Q: What is the target, and where does the binder sit?

A: It is an acyl carrier protein from Actinomycetes. The binder, an antibody Fv, covers a site made of loops and parts of the adjoining helices.

Q: Here is the target: MSERVPTSTRDEVRQRILDWLGEELGDPHITGADNFLELGGHSMMAIELKTRIAREYGLSIGLADLFQRSISVAVARAEDGKATV

And the starting design: VH: DVQLQESGPSLVKPSQTLSLTCSVTGDTRSVRALSWIRKFPGNRLEYMGYVLYGGNAGYNPSLKSRISITRDTSKNQYYLDLNSVTTEDTATYYCANNTLKYWGQGTLVTVSA VL: DIVLTQSPATLSVTPGNSVSLSCRASQSILIALHWYQQKSHESPRLLIKYVTTLESGIPSRFSGSGSGTDFTLSINSVETEDFGMYFCQQNLGPLYTFGGGTKLEIK

In silico complex, binder last:
Amino acid sequence: MSERVPTSTRDEVRQRILDWLGEELGDPHITGADNFLELGGHSMMAIELKTRIAREYGLSIGLADLFQRSISVAVARAEDGKATV
Amino acid sequence: DVQLQESGPSLVKPSQTLSLTCSVTGDTRSVRALSWIRKFPGNRLEYMGYVLYGGNAGYNPSLKSRISITRDTSKNQYYLDLNSVTTEDTATYYCANNTLKYWGQGTLVTVSA
Amino acid sequence: DIVLTQSPATLSVTPGNSVSLSCRASQSILIALHWYQQKSHESPRLLIKYVTTLESGIPSRFSGSGSGTDFTLSINSVETEDFGMYFCQQNLGPLYTFGGGTKLEIK
């Protein structure tokens, strides 16, 4: 059974996402409470973000969660998995 | 809840600049990027473009030489300028949030000599 | 530029019957397809996001299906308040496009 990804890694993933979005959207006030689409995200951007996070951290963020929930909740709900892509 | 409201002239002469304002009230955090859309007579919708929180904008290529979308975050206002209008720019103009869930009521702009 | 083609342009239906509205994309847009209703003198109303997800407050008689280039909005047992225009919209990239619309009218 695979070990769960630690909470400290999820905190790091959240911060990396916030930094990316701040740069891409020109918004220095983004927090984990914000929703990805409401900030100005679009579908291809979400797919790229999901791919990067899976590759770099072994977490699979759900696209539906990114679209419908806060960034913090989407990261917290991300499934542990093997980064094989 | 958030509310969006378009304002500006209802009549513009050909060759002039059409200038509209979108005012955002209520839960303004849910509108960090804003879109402009117009509906022509005959019910065709056209996405005109957007502006991001940081001020970067993107425009429909068919309008790119004539359009400017800007914002003033201190006023929670967003602006549409469309230069060199013709009668073909007669439409109802809407502002909406990035997910196109929250829309203003729309404002009809007629371009006529 | 991603073109969305809706068919039919006009659909006449007796209340109580079911209908399907088609939206076809000029290239794959994956699941980045959304449906709107617009009644006379109103702003567009989001019905369905990402092909199948019903927006809060939308009746369950509305449903969506499809992927890639072919998408369908279904209305089971049409009610009188359902008449109006229906548009599909894509957000694959930052510059969105709309379909030409389907007018749903009483038979």

How should I read the steps?

A: Numbering is sequential along each chain, not by an antibody scheme. Binder residues carry VH or VL, and unlabelled residues are the target's. All structures and binding changes are computed predictions, unconfirmed by measurement.

Q: Give me a call on VH T28S, VL Y50H and VL P94A: keep, cut, or indifferent?

A: Keep; predicted binding improves, making this the running best. The smaller VL H50 retains F67 but leaves L37, and VL I31 gains contact with F67. VL A94 only grazes H42, where proline rested, and VH 28 has no steady contact either way. These contacts don't clearly explain the gain.

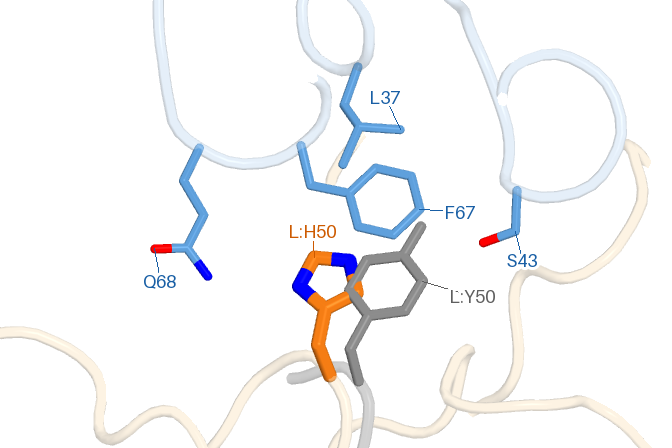
VL Y50H near L37, S43, F67 and Q68, with the old side chain gray, the new one orange and target residues blue. The close-ups each come from a single predicted structure, whose polar contacts are dashed; the text counts only contacts that most of the models share.

Q: Does VH Y53F with VL L92Q strengthen the binder's hold?

A: No, predicted binding gets far weaker. Without its hydroxyl, VH 53 loses a hydrogen bond to H29, along with contact with P28. VL Q92 still meets H42, S43 and M44, but sets a polar group against the greasy methionine. Either mutation could be responsible.

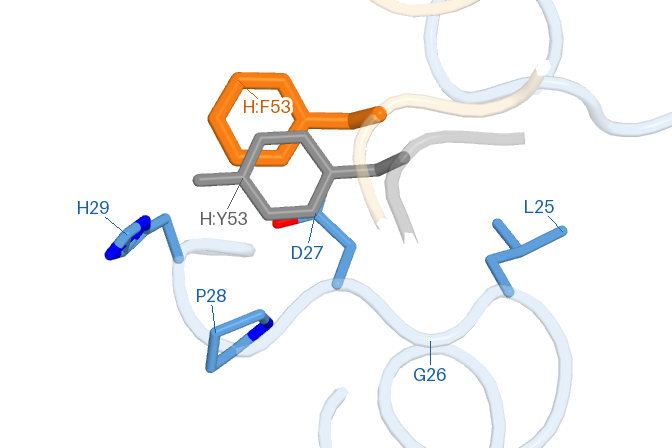
VH Y53F beside the target stretch from L25 to H29.

Q: Would the VH R29K, VH L52R variant bind less well than the running best?

A: Yes, far less well in the prediction, which yields no reliable placement. Beforehand, VH R29 forms a salt bridge with D34 and VH L52 lies against L25. A charge may suit that hydrophobic spot poorly, but there are no new contacts to judge by.

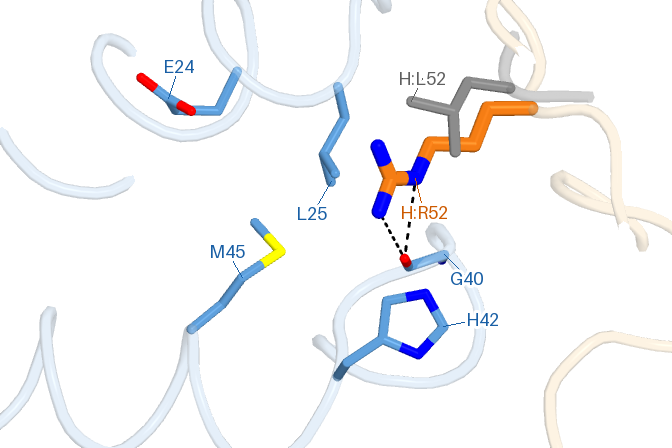
VH L52R with E24, L25, G40, H42 and M45.

Q: Should VH A33I, VH Y53L and VL L92V together be considered a downgrade?

A: Yes, a large predicted downgrade, and the pose is again uncertain. In the running best, VH A33 skims E38, L39 and G40, so isoleucine may crowd them. VH L53 cannot supply tyrosine's bond to H29, and the shorter VL V92 might reach M44 less well.

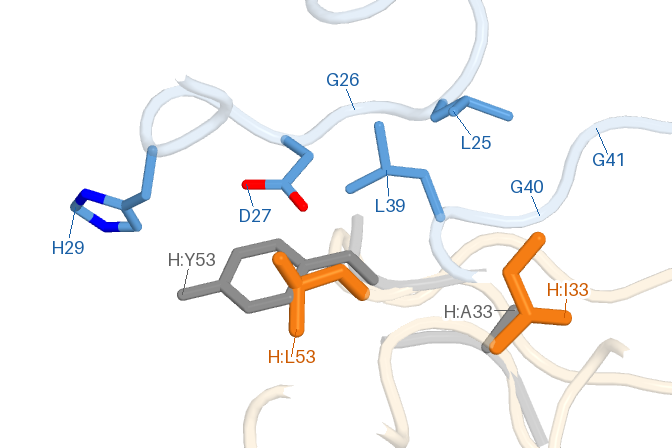
VH Y53L and VH A33I, laid onto the earlier design's pose, near D27, H29, L39 and G40.

Q: Keep, cut, or indifferent on VH G54S, VH N97P and VL T53I?

A: Cut; modelled binding worsens. VH G54 bonds backbone to backbone with L25 and G26, whereas serine bonds only to the L25 backbone and leans on G26. Proline removes the VH 97 bond to E38, and its neighbours lose bonds too, VH N98 to G41 and VH T99 to E38, suggesting a disturbed loop. New contacts from VL I53 and VL K49 to Q68 apparently cannot compensate.

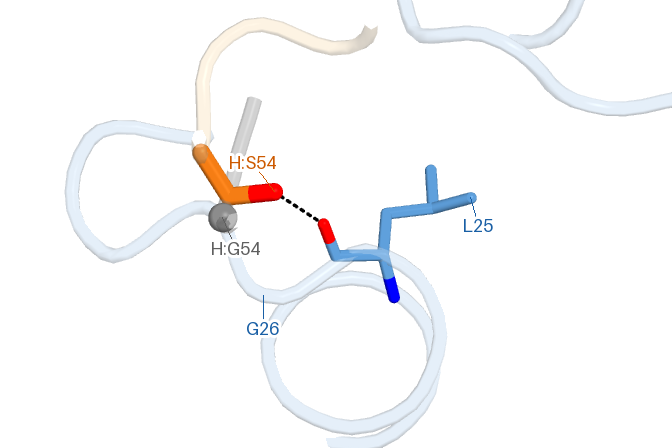
VH G54S beside L25 and G26.

Q: Does VH T99R with VL G93Q tighten the hold?

A: No, predicted binding stays roughly where it was, so neither is carried forward. VH R99 leaves L37, forms a salt bridge with E38 and bonds to the F67 backbone. Losses elsewhere may offset that: VH R32 with D34, VH Y53 with P28, and VH G54 with L25. VL 93 just brushes H42 either way.

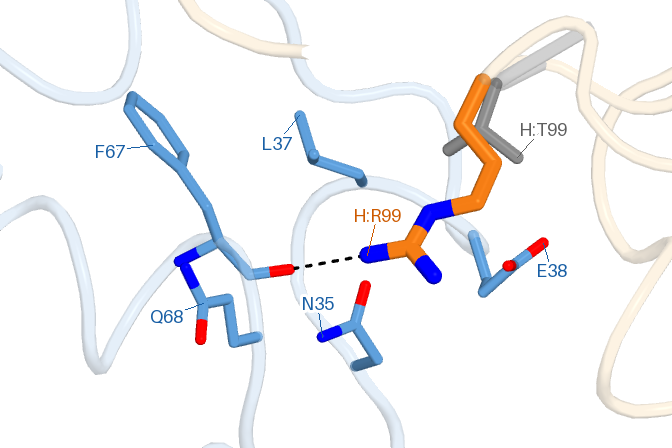
VH T99R among N35, L37, E38, F67 and Q68.

Q: Would VH L52M with VH G54N bind less well?

A: Yes, it is expected to bind far less well. Methionine preserves the L25 contact and VL L30 picks up I47, but VH N54 loses both backbone bonds and merely rests on G26. Glycine may permit a close approach that serine and asparagine hinder.

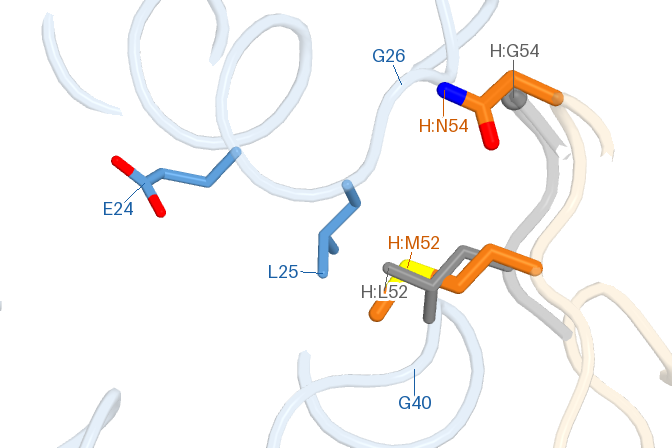
VH L52M and VH G54N with E24, L25, G26 and G40.

Q: Is VL N91D with VL G93I a downgrade from the running best?

A: No, a predicted upgrade, and both are carried forward. VL D91 keeps its backbone bond to S43 and adds another hydrogen bond there, plausibly because a carboxylate is a good acceptor for serine. VL I93, like glycine, hardly meets H42. However, VH N97 and VH T99 lose their bonds to E38, and VL I31 leaves F67, so the explanation is partial.

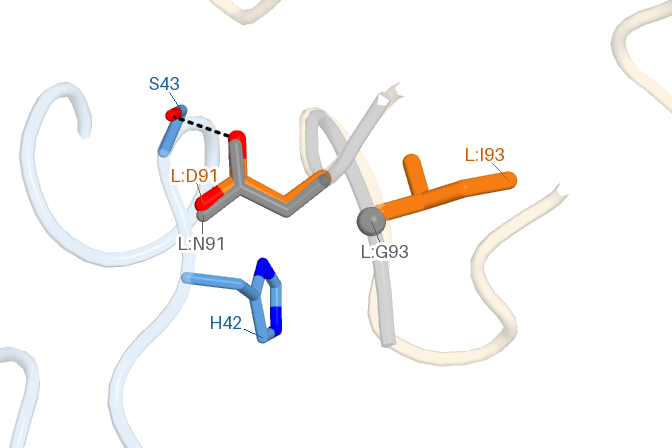
VL N91D and VL G93I beside H42 and S43.

Q: What is your call on VH T99A with VL L30I?

A: Indifferent; computed binding is flat, and the running best stands. VH A99 nearly loses L37, while VL I30 settles against I47 and VL H50 bonds to S43. VH Y53 loses P28 and its H29 bond, and VH G54 its L25 bond. Gains and losses may cancel.

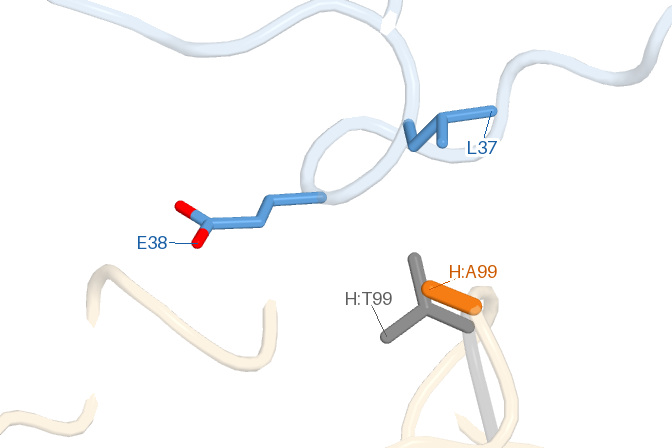
VH T99A beside L37 and E38.

Q: Do VH R29N, VL D91F and VL Y96E strengthen the hold?

A: No, modelled binding gets much weaker. VH 29 loses its salt bridge to D34, and VL F91 trades the S43 bonds for nonpolar contact with L37 and F67. VL 96 loses its light touch on G41 and H42. Bonds to the target at G26, G41 and H42 also go, so the added packing seems a poor substitute for polar contacts.

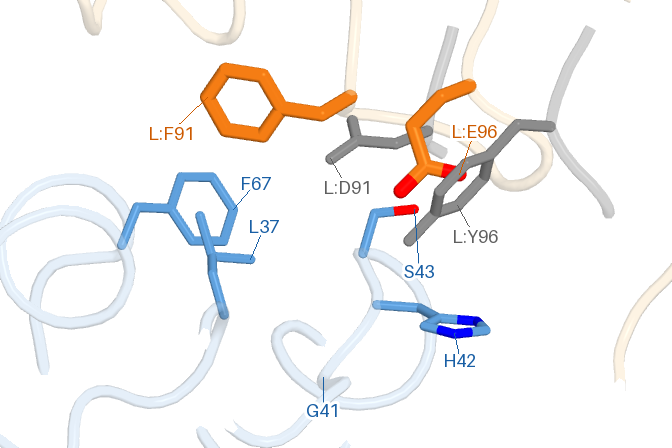
VL D91F and VL Y96E with L37, G41, H42, S43 and F67.

Q: Would VH N98S with VL D91S bind less well?

A: Yes, far less well, by prediction. VH N98 bonds to the backbone of L37 and G41 and lies over G40; the shorter serine bonds to L37 and E38 instead. VL S91 holds S43 through its backbone alone, and the VH R29 bridge to D34 disappears. Side-chain reach may matter at both mutated positions.

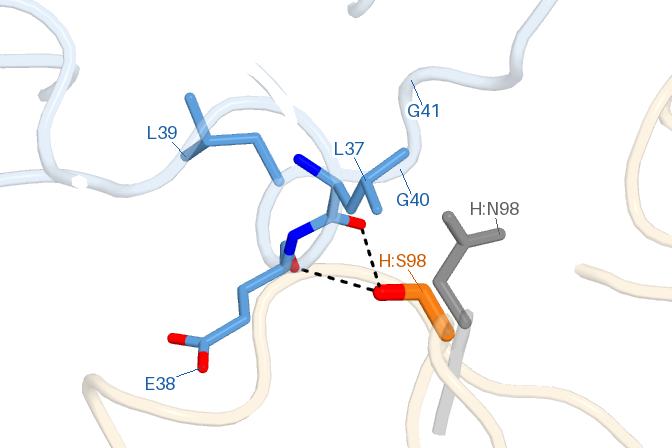
VH N98S along the target stretch from L37 to G41.

Q: Should VH L52F with VH Y53F count as a downgrade?

A: Yes, a predicted downgrade. VH F52 adds G40 to the L25 contact, but VH F53 keeps only D27, losing P28 and H29. This again suggests that the tyrosine hydroxyl matters, without isolating it.

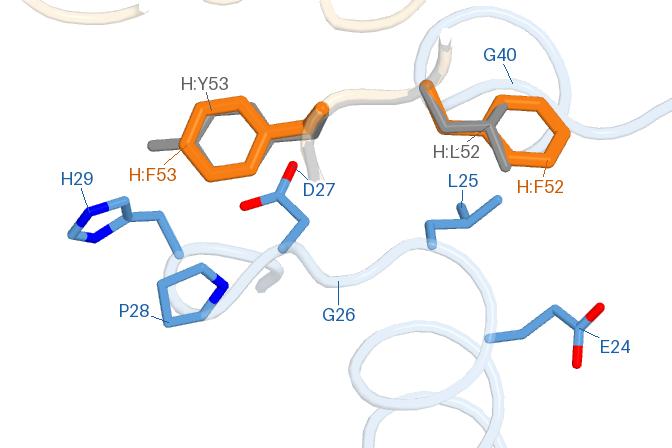
VH Y53F and VH L52F near L25, D27, P28, H29 and G40.

Q: Give me a call on VL L92F with VL Y96K.

A: Keep; predicted binding improves, giving a new running best. Leucine's packing involves only M44, while VL F92 spreads over S43, M44 and I47, a surface that plausibly suits a broad ring. Its backbone trades a bond to H42 for one to S43. VH N97 and VH T99 regain their E38 bonds, though VL D91 loses its extra S43 bond. VL K96 has no steady contact but could contribute indirectly.

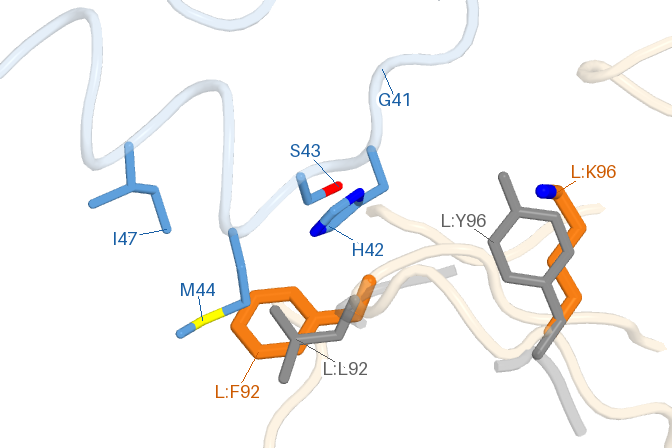
VL L92F and VL Y96K with G41, H42, S43, M44 and I47.

Q: Does VH R32M with VH L52Q strengthen binding?

A: No, computed binding gets weaker. VH M32 still touches L39 but, being neutral, cannot replace arginine's salt bridges to D27 and D34, which is the likeliest cost. VH Q52 stays against L25, while VH Y53 loses its H29 bond.

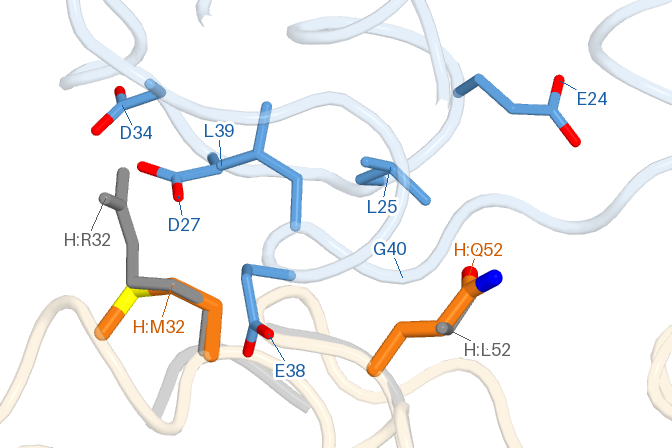
VH R32M and VH L52Q near L25, D27, D34 and L39.

Q: Would VH L52V with VL I93Y bind less well than the running best?

A: No, it is predicted to bind about as well, and neither is kept. Valine still reaches L25, so a smaller aliphatic residue seems tolerable. VL Y93 turns a glancing contact with M44 into a fuller one, without evident benefit.

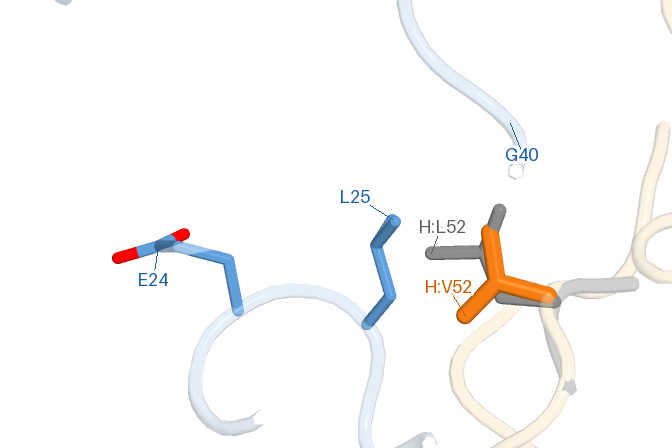
VH L52V with E24, L25 and G40.

Q: Is VL H50Y with VL F92L a downgrade?

A: Yes, a predicted downgrade. Both restore starting residues. VL 50 meets F67 either way, but VL L92 gives up S43 and I47, and VH N97 and VH T99 let go of E38. That supports a role for the phenylalanine, although the two reversions cannot be separated.

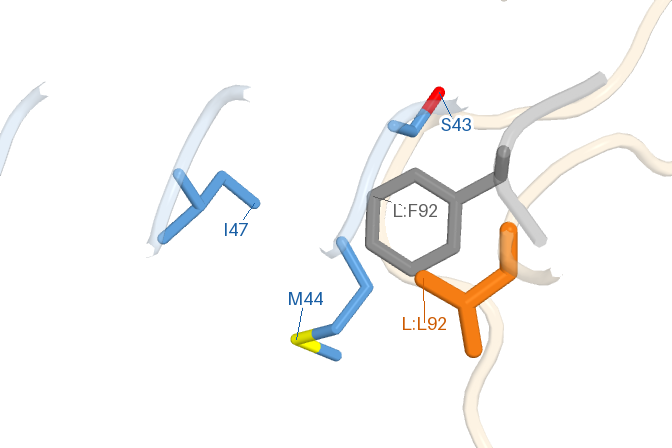
VL F92L beside S43, M44 and I47.

Q: Which design is best overall?

A: The one carrying VH T28S with VL Y50H, VL N91D, VL L92F, VL G93I, VL P94A and VL Y96K. It is predicted to bind far better than the start, with a confidently modelled interface.

Its sequence is: VH: DVQLQESGPSLVKPSQTLSLTCSVTGDSRSVRALSWIRKFPGNRLEYMGYVLYGGNAGYNPSLKSRISITRDTSKNQYYLDLNSVTTEDTATYYCANNTLKYWGQGTLVTVSA VL: DIVLTQSPATLSVTPGNSVSLSCRASQSILIALHWYQQKSHESPRLLIKHVTTLESGIPSRFSGSGSGTDFTLSINSVETEDFGMYFCQQDFIALKTFGGGTKLEIK

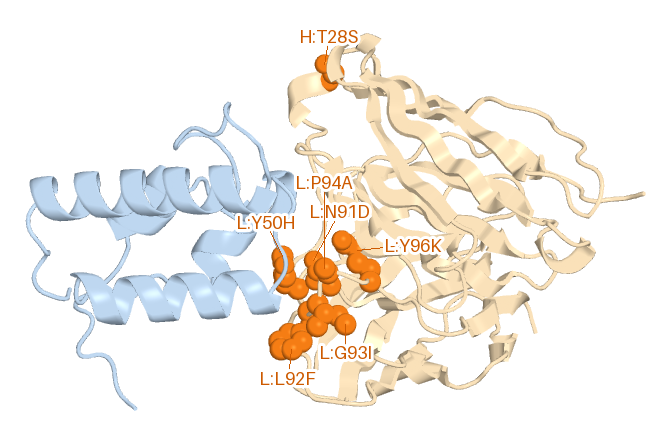
The whole final complex, with the target pale blue, the binder pale orange and side chains that differ from the start as orange spheres.

Q: What does this target want from a binder?

A: Every step combines mutations, so single-position preferences are inferences. The predictions favor arginine at VH 32 for the acidic D27 and D34, an aliphatic residue at VH 52 against L25, tyrosine at VH 53 for H29, and glycine at VH 54 for backbone pairing. They also favor asparagine at VH 98 to span the L37 and G41 backbone, with polar VH 97 and VH 99 near E38, although VH 99 appears tolerant.

On VL, they favor histidine at VL 50 beside F67, aspartate at VL 91 facing S43, and phenylalanine at VL 92 across M44 and I47. They disfavor variants that remove the arginine salt bridges or the VH 53 hydroxyl, enlarge VH 54, put proline at VH 97, shorten VH 98, or place a bulky ring at VL 91.